The target was a protein from the Patescibacteria group, annotated as containing a Plasmodium falciparum erythrocyte membrane protein-1 N-terminal segment domain. Its site comprised an N-terminal loop, a lysine-rich helical stretch, and a helical surface mixing acidic and hydrophobic residues.

Target sequence: MSFFKNFLMKKLLKSKMKDIPEAEQEKMLNAIEKNPDFFQNIASEVQAKMKEGKDQMTATMEVMQKHQDELKKIMNN

Starting antibody Fv: VH: QVQLVQSGAEVKKPGASVKVSCKASGYTFTSFEMHWVRQAPGQGLEWMGYIYPKDGSTKYNEKFKGKATMTSDTSASTAYMELSSLRSDDTAVYYCARARVILAGDLRYWGQGTTVTVSS VL: DIVMTQSPSTLSASVGDRVTITCKASQSIDDFLAWYQQKPGKAPKLLISDARRRHSGVPSRFSGSGSGTEFTLTISSLQPDDFATYFCQQSEDDTLTFGQGTKLEIK

Folding the sequences together gives this model.
């Protein structure tokens, strides 16, 4: 997992981040910094779905939906 | 507070080996890659690779394969980099560093550097 | 391999000047670019991430711009504390590559 530097996932995340205000970007980065294992697990699940043949958008949406309650909790802290 | 504290300066002869340590504190050591960067005297920065302490996996810059070996001790929250078969052109400051987040390569946290001097 | 080329290698300037440092990538790196400041005997300090996002505590006179293959770091009004060496660094692939550095010297 340590070599999970999936540039497609990095690019999608950063593209989405550009579309939100700077204050929200900083909040998201803080959440990722403080919850590294959770976000690494999300990235791994997305990659696994893509290896099964799903496109990146579909894989990301499914994984984010699966974890949405925990995401809301992390972002509201 | 994230801190990276490196071992002290080393003076070595050609052919020897050296092992530099980087003790991490203020975060969960196993959750982030530890990068190593070198800087020869008067020169720029050169990325050497990283280790991911959770599973011990590594990524090396091709230039340093066979020269550098990166390991970690999770019980001591310490990353190591060993340089083998030292030559005078291995003289440099060696930094450990960590990115802010796991999916980024912007190195936010740096050790103070360890000077390794290789001289006859 | 992605090559990062900075220009100029050395820049002489006076306090109060506006200075611009450029960094060119051998292929598109989107905005996966960081800028660092380094003073003698010290570790590099991260200034800017993602081509333009200033790190907390970095003075507003520092700004970054660009995407793709060409990037700039601008210091709008040079202060004495700004004389240092500056590095760009790409992270678009699973490797990190630094530019060769730009030494900003007092004129």
């Amino acid at each position: 997992m340590s070599f999970f530097k999936n540039f497609l996932m990095k690019k999608l995340l950063k593209s989405k981040m550009k579309d939100i205000p700077e204050a929200e970007q900083e909040k998201m980065l803080n959440a990722i910094e403080k919850n590294p294992d959770f976000f690494q697990n999300i990235a791994s699940e997305v990659q696994a779905k893509m290896k099964e043949g799903k496109d990146q958008m579909t894989a990301t949406m499914e994984v984010m939906q699966k974890h949405q309650d925990e995401l809301k909790k992390i972002m509201n802290n | 507070q994230v801190q990276l504290v490196q071992s002290g300066a080393e003076v070595k002869k050609p052919g020897a080996s050296v092992k530099v340590s980087c003790k991490a504190s203020g975060y969960t050591f196993t959750s982030f890659e530890m990068h190593w960067v070198r800087q020869a005297p008067g020169q720029g920065l050169e990325w050497m690779g990283y280790i991911y302490p959770k599973d011990g996996s590594t990524k090396y810059n091709e230039k340093f394969k066979g020269k550098a070996t990166m390991t970690s001790d999770t019980s001591a929250s310490t990353a190591y980099m060993e340089l083998s078969s030292l030559r005078s052109d291995d003289t440099a400051v060696y930094y450990c560093a960590r990115a802010r987040v796991i999916l980024a390569g912007d190195l936010r946290y740096w050790g103070q550097g360890t000077t390794v001097t290789v001289s006859s | 391999d992605i090559v990062m080329t900075q220009s100029p290698s050395t820049l002489s300037a006076s306090v109060g000047d506006r200075v611009t440092i450029t960094c060119k990538a051998s292929q598109s790196i989107d905005d996966f670019l960081a800028w660092y400041q380094q003073k003698p005997g010290k570790a590099p300090k991260l200034l800017i991430s993602d081509a333009r996002r200033r790190h907390s505590g970095v003075p507003s006179r520092f700004s970054g711009s660009g995407s793709g293959t060409e990037f700039t770091l601008t210091i709008s009004s040079l202060q004495p504390d700004d004389f240092a060496t500056y590095f760009c660094q790409q992270s678009e692939d699973d490797t990190l590559t630094f530019g060769q550095g730009t030494k900003l010297e007092i004129k």

All structures and outcomes here were computed, and no affinity was measured. Numbering is sequential along each chain; antibody residues are marked VH or VL, and unmarked residues belong to the target.

The first design combined VH Y50F, S57D and Y109R. VH Tyr50 and VH Ser57 had grazed Phe3 and Ser2, while VH Tyr109 hydrogen-bonded to Glu33. It underperformed the start in silico. VH Phe50 reached Lys5, but that hydrogen bond disappeared and VH Ile102 left Pro36 and Phe39, possibly a costly loss of packing.

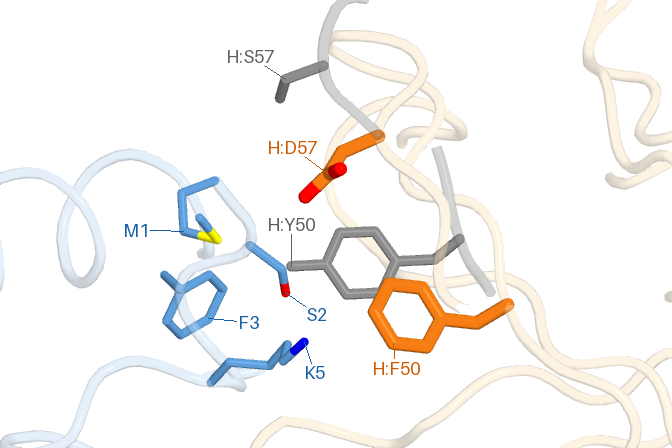
VH Y50F and S57D beside Met1, Ser2, Phe3 and Lys5, with old side chains gray, new ones orange and target residues blue. Only one of the repeated predictions is pictured each time, with dashes for its possible hydrogen bonds; only those that persist from model to model count as bonds in the text.

Next came VH Y50V and Y109F, replacing the same two tyrosines, plus VL D31E, at an aspartate paired with Lys14 and Lys18. This was computed to be favorable and became the current lead. VH Val50 settled against Phe4 and VH Glu33 against Phe3, whereas VH Phe109 and VL Glu31 only brushed the target. Better N-terminal packing may have outweighed the lost polar contacts.

Alongside it, and just before it in order, stood another design.

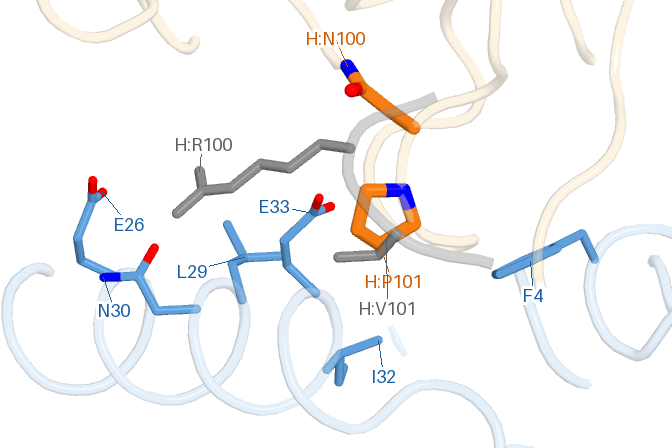
VH V101P and R100N near Glu26, Leu29, Asn30, Ile32 and Glu33.

That second design, made from the starting antibody, carried VH R100N and V101P with VL E92Y. VH Arg100 had formed salt bridges to Glu26 and Glu33, hydrogen-bonded to Asn30 and lain against Leu29. VH Val101 had touched Leu29, Ile32 and Glu33, and VL Glu92 had paired with Lys11. It underperformed the start in silico, probably in part because VH Asn100, short and neutral, kept none of the arginine's contacts. Only the third design's VH Y50V, VH Y109F and VL D31E were therefore carried forward.

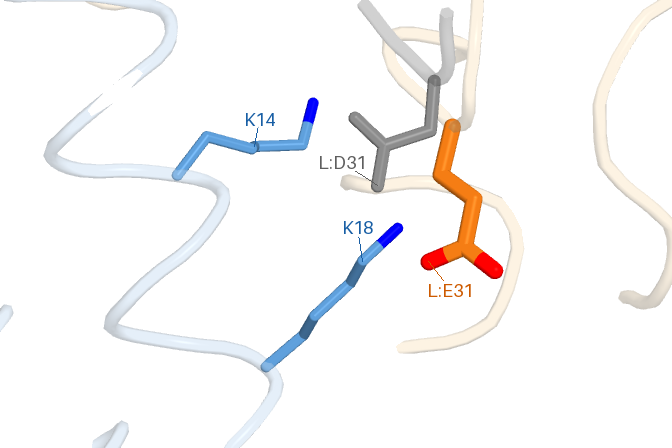
VL D31E beside Lys14 and Lys18.

The fourth design paired the reversions VH V50Y and VL E31D, next to Phe4 and Lys18, with VH R100F, at the arginine bridging both glutamates. It underperformed the current lead badly in silico. The pose shifted, VH Tyr50 found no steady partner and VH Phe100 touched only Leu29. Restoring a salt bridge from VL Asp31 to Lys18 apparently could not compensate.

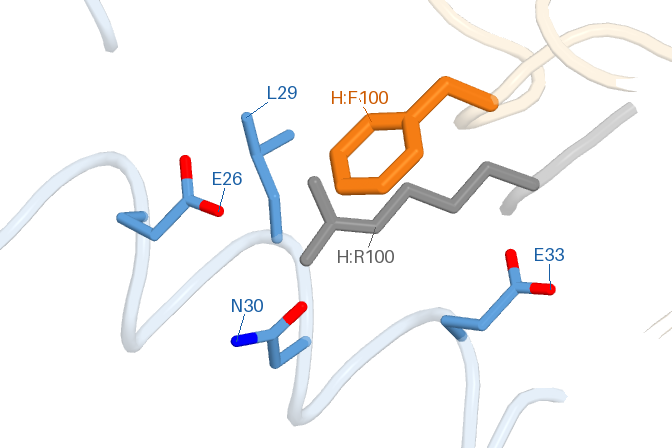
VH R100F among Glu26, Leu29, Asn30 and Glu33.

VH R100T and V101P with VL E92Y revisited the residues facing the acidic patch, Ile32 and Lys11. The combination was computed to be unfavorable. VH Pro101 touched Ile32 and Pro36, but VH Thr100 held nothing. Salt bridges appeared elsewhere, suggesting that the arginine's network was hard to replace.

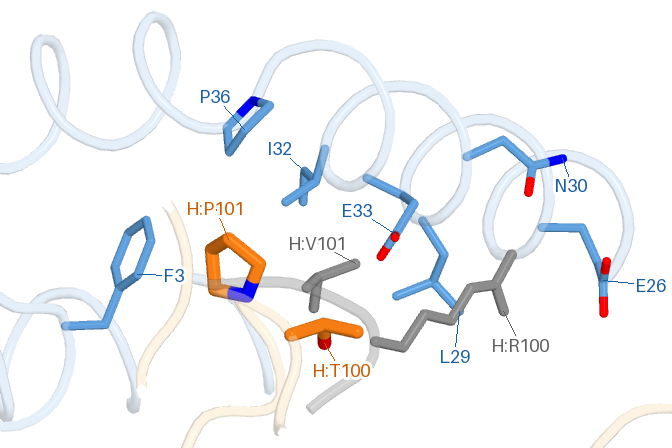
VH V101P and R100T near Glu26, Leu29, Ile32, Glu33 and Pro36.

In CDR-L1, VL D30Q, E31Y and F32Y replaced an aspartate paired with Lys18, a glutamate grazing it, and a ring lying against Lys10, Lys11 and Lys14. The computed result was strongly unfavorable. No reliable pose emerged, so blaming the loss of two acids beside these lysines remained a conjecture.

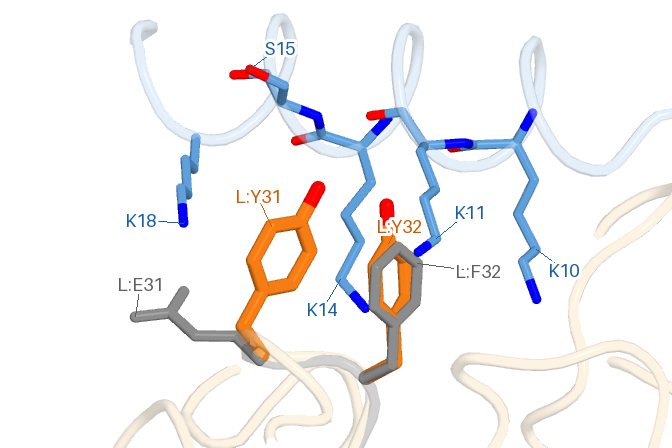
VL F32Y and E31Y, laid onto the current lead's pose, near Lys10, Lys11, Lys14 and Lys18.

The seventh design introduced VH E33D with VL E92Y and D93P. VH Glu33 had contacted Phe3 and Phe4, VL Glu92 had paired with Lys11, and the backbone of VL Asp93 had hydrogen-bonded to Lys10. It outperformed the current lead in silico and replaced it. VH Asp33 kept a bond to the Phe3 backbone and touched Ser2, while VL Pro93 retained the Lys10 bond and added packing against Phe7. VH His35 now met Phe3, and VH Tyr52 bonded to Gln40 and the Met1 backbone. A closer fit around the N-terminus probably offset the lost salt bridges to Lys11 and Asp37, though no single mutation could be credited.

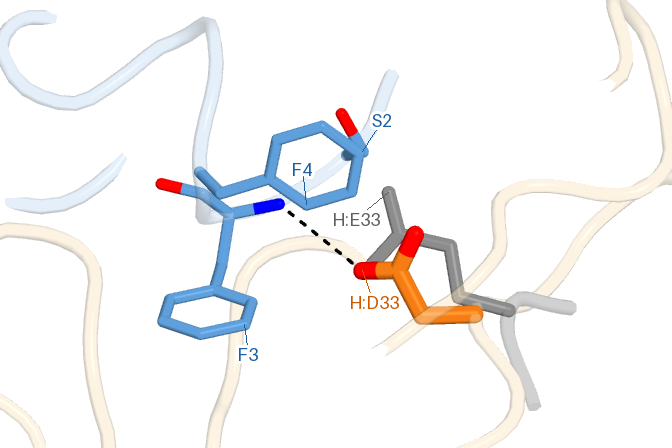
VH E33D beside Ser2, Phe3 and Phe4.

VH K54Y with VL D50G and Y92R followed. VL Asp50 had formed a salt bridge with Lys14; the other two residues only skimmed the target. This design was computed to be very unfavorable and could not be placed with confidence. Losing that bridge was one plausible cause.

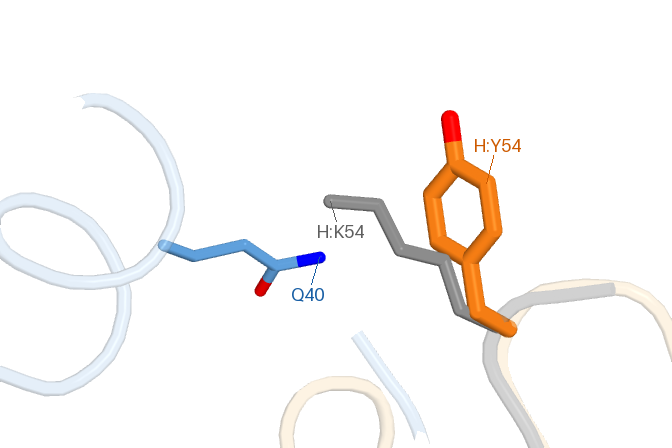
VH K54Y, laid onto the current lead's pose, beside Gln40.

VH F32L and I102Q with VL T95I altered a ring on Pro36, an isoleucine on Pro36, Phe39 and Gln40, and a threonine grazing Phe3. In silico, the design underperformed by a wide margin. VH Leu32 still touched Pro36, but VH Gln102 contacted Asn6 and Gln40, suggesting that a polar side chain suited the Pro36 and Phe39 patch poorly.

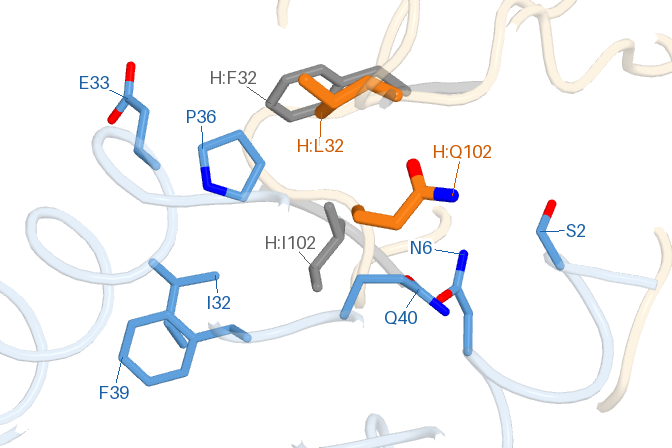
VH I102Q and F32L near Asn6, Pro36, Phe39 and Gln40.

The tenth design combined VH V50Y and V101T with VL P93G. The first valine had rested on Phe3 and Phe4, the second on Ile32 and Glu33, and the proline on Phe7. It was computed to be unfavorable. VH Thr101 kept its partners, but VL Gly93 lost Phe7, and the pose shifted, shedding Phe3 contacts, perhaps to accommodate the bulkier VH Tyr50.

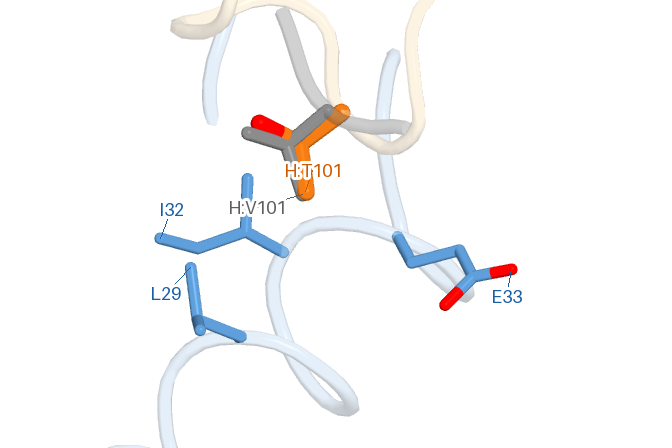
VH V101T beside Leu29, Ile32 and Glu33.

VH Y52L, T58Y and R100L changed the tyrosine spanning Met1, Ser2, Phe4 and Gln40, a threonine near Phe4, and the arginine on the acidic patch. This underperformed severely in silico. In a shifted pose, VH Leu52 touched Met1 and Phe3, and VH Leu100 only Leu29. Neither could supply the former polar bonds, which likely mattered.

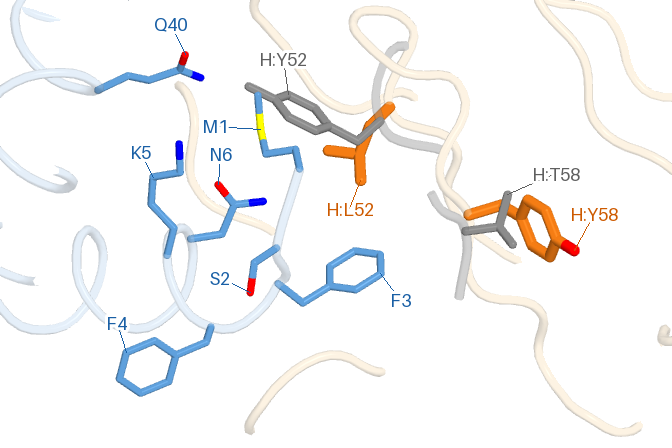
VH Y52L and T58Y near Met1, Ser2, Phe3, Phe4 and Gln40.

VH H35A and D55Y with VL D50E replaced the histidine on Phe3 and the aspartates paired with Lys5 and Lys14. The outcome was computed to be highly unfavorable. The pose moved and none of the new residues held a steady contact. Even glutamate missed Lys14, hinting that geometry mattered as well as charge.

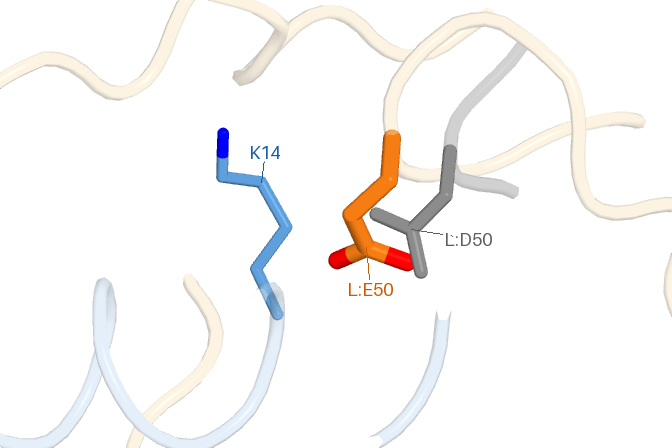
VL D50E beside Lys14.

With VH Y52S, D55S and I102E, the mutations fell on residues holding the N-terminus, Lys5 and the Pro36 patch. The design underperformed in silico. VH Ser55 lost Lys5, and the other two made only glancing contacts. The serines were presumably too small, and glutamate too polar.

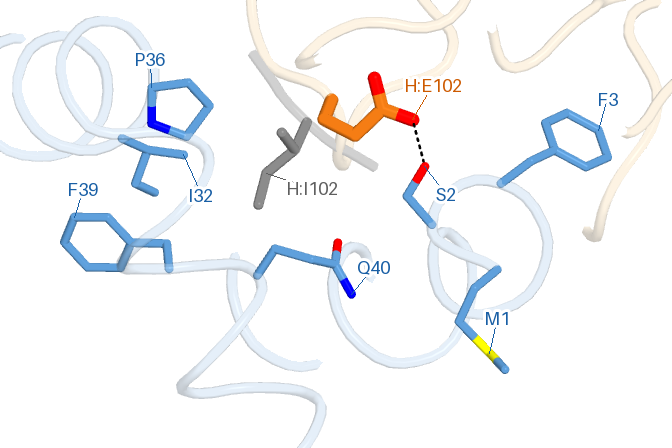
VH I102E near Ser2, Phe3, Pro36, Phe39 and Gln40.

Another design joined VH D55Q and V101Y to VL D94W, at residues contacting Lys5, the Ile32 and Glu33 pair, and Phe4, respectively. It was computed to be markedly unfavorable. Both new rings made broad contacts, VH Tyr101 reaching Leu13 and Leu29 and VL Trp94 spanning Lys5 to Lys10. However, the Lys5 salt bridge vanished, and VH Asp33 and VH His35 released Phe3, so the added bulk may have disturbed the loop's fit.

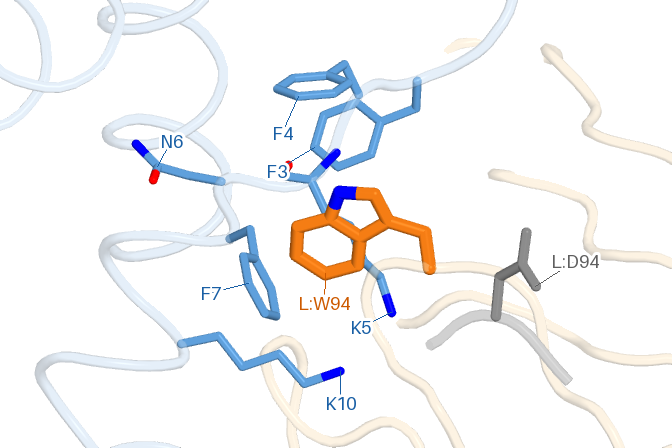
VL D94W near Phe4, Lys5, Asn6, Phe7 and Lys10.

VL E31K, D50Y and T95W replaced the acids paired with Lys18 and Lys14 and the threonine near Phe3. This greatly underperformed in silico. There was no dependable pose to interpret, although repulsion from the target's lysines seemed plausible.

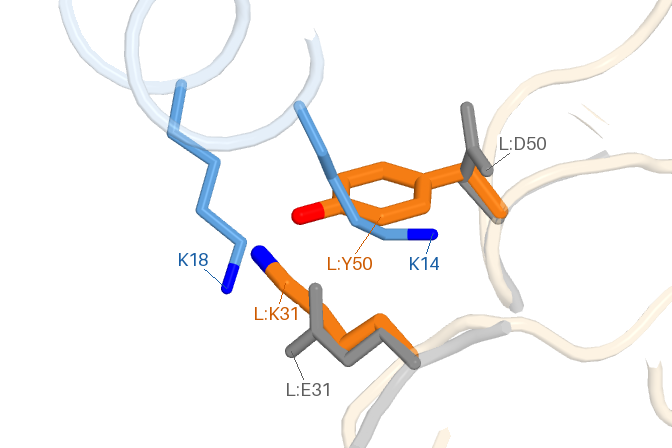
VL D50Y and E31K, laid onto the current lead's pose, beside Lys14 and Lys18.

VH Y52D and R100N with VL D50F altered the partners of the N-terminus, the acidic patch and Lys14. The set was computed to be strongly unfavorable. VH Asp52 gained a salt bridge to Lys5 and VL Phe50 lay against Lys14 and Met17, but VH Asn100 merely brushed Glu33. The lost charge pairs probably outweighed these gains.

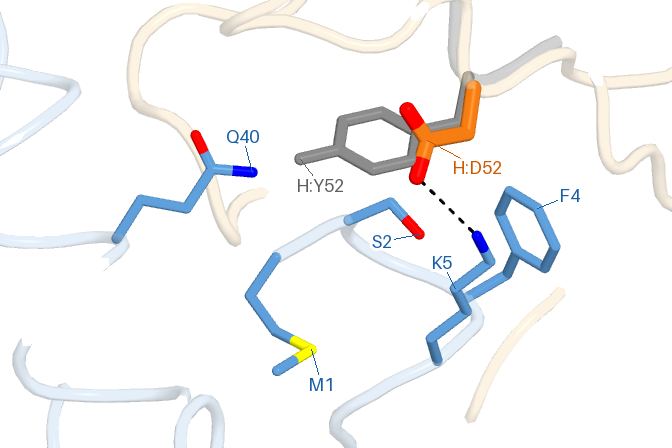
VH Y52D near Met1, Ser2, Phe4, Lys5 and Gln40.

The seventh design was the best overall, carrying VH E33D, Y50V and Y109F with VL D31E, E92Y and D93P. It far outperformed the start in silico, with a moderately confident predicted interface.

Final sequence: VH: QVQLVQSGAEVKKPGASVKVSCKASGYTFTSFDMHWVRQAPGQGLEWMGVIYPKDGSTKYNEKFKGKATMTSDTSASTAYMELSSLRSDDTAVYYCARARVILAGDLRFWGQGTTVTVSS VL: DIVMTQSPSTLSASVGDRVTITCKASQSIDEFLAWYQQKPGKAPKLLISDARRRHSGVPSRFSGSGSGTEFTLTISSLQPDDFATYFCQQSYPDTLTFGQGTKLEIK

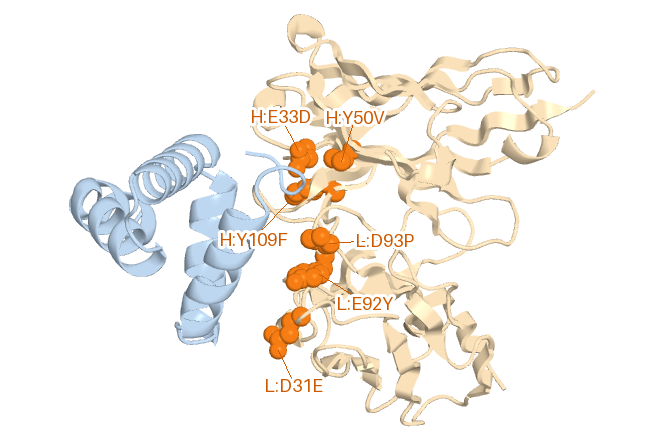
The final complex, with the target pale blue, the binder pale orange and side chains differing from the start as orange spheres.

The predictions favored a close fit around the target's N-terminal region: compact VH Asp33 and VH Val50, the rings of VH His35 and VH Tyr52, and VL Pro93 against Phe7. They also favored matched charges, with VH Arg100 between Glu26 and Glu33, VH Asp55 at Lys5, VL Asp50 at Lys14 and VL Glu31 at Lys18. Hydrophobic VH Val101 and VH Ile102 covered Ile32, Pro36 and Phe39, while VL Phe32 lay along the lysines. Since mutations always came in groups, these individual roles remained inferences. On that evidence, the changes to avoid were replacing VH Arg100 or VL Asp50, stripping acids from CDR-L1, making VH Ile102 polar, and crowding the N-terminal loop with larger rings.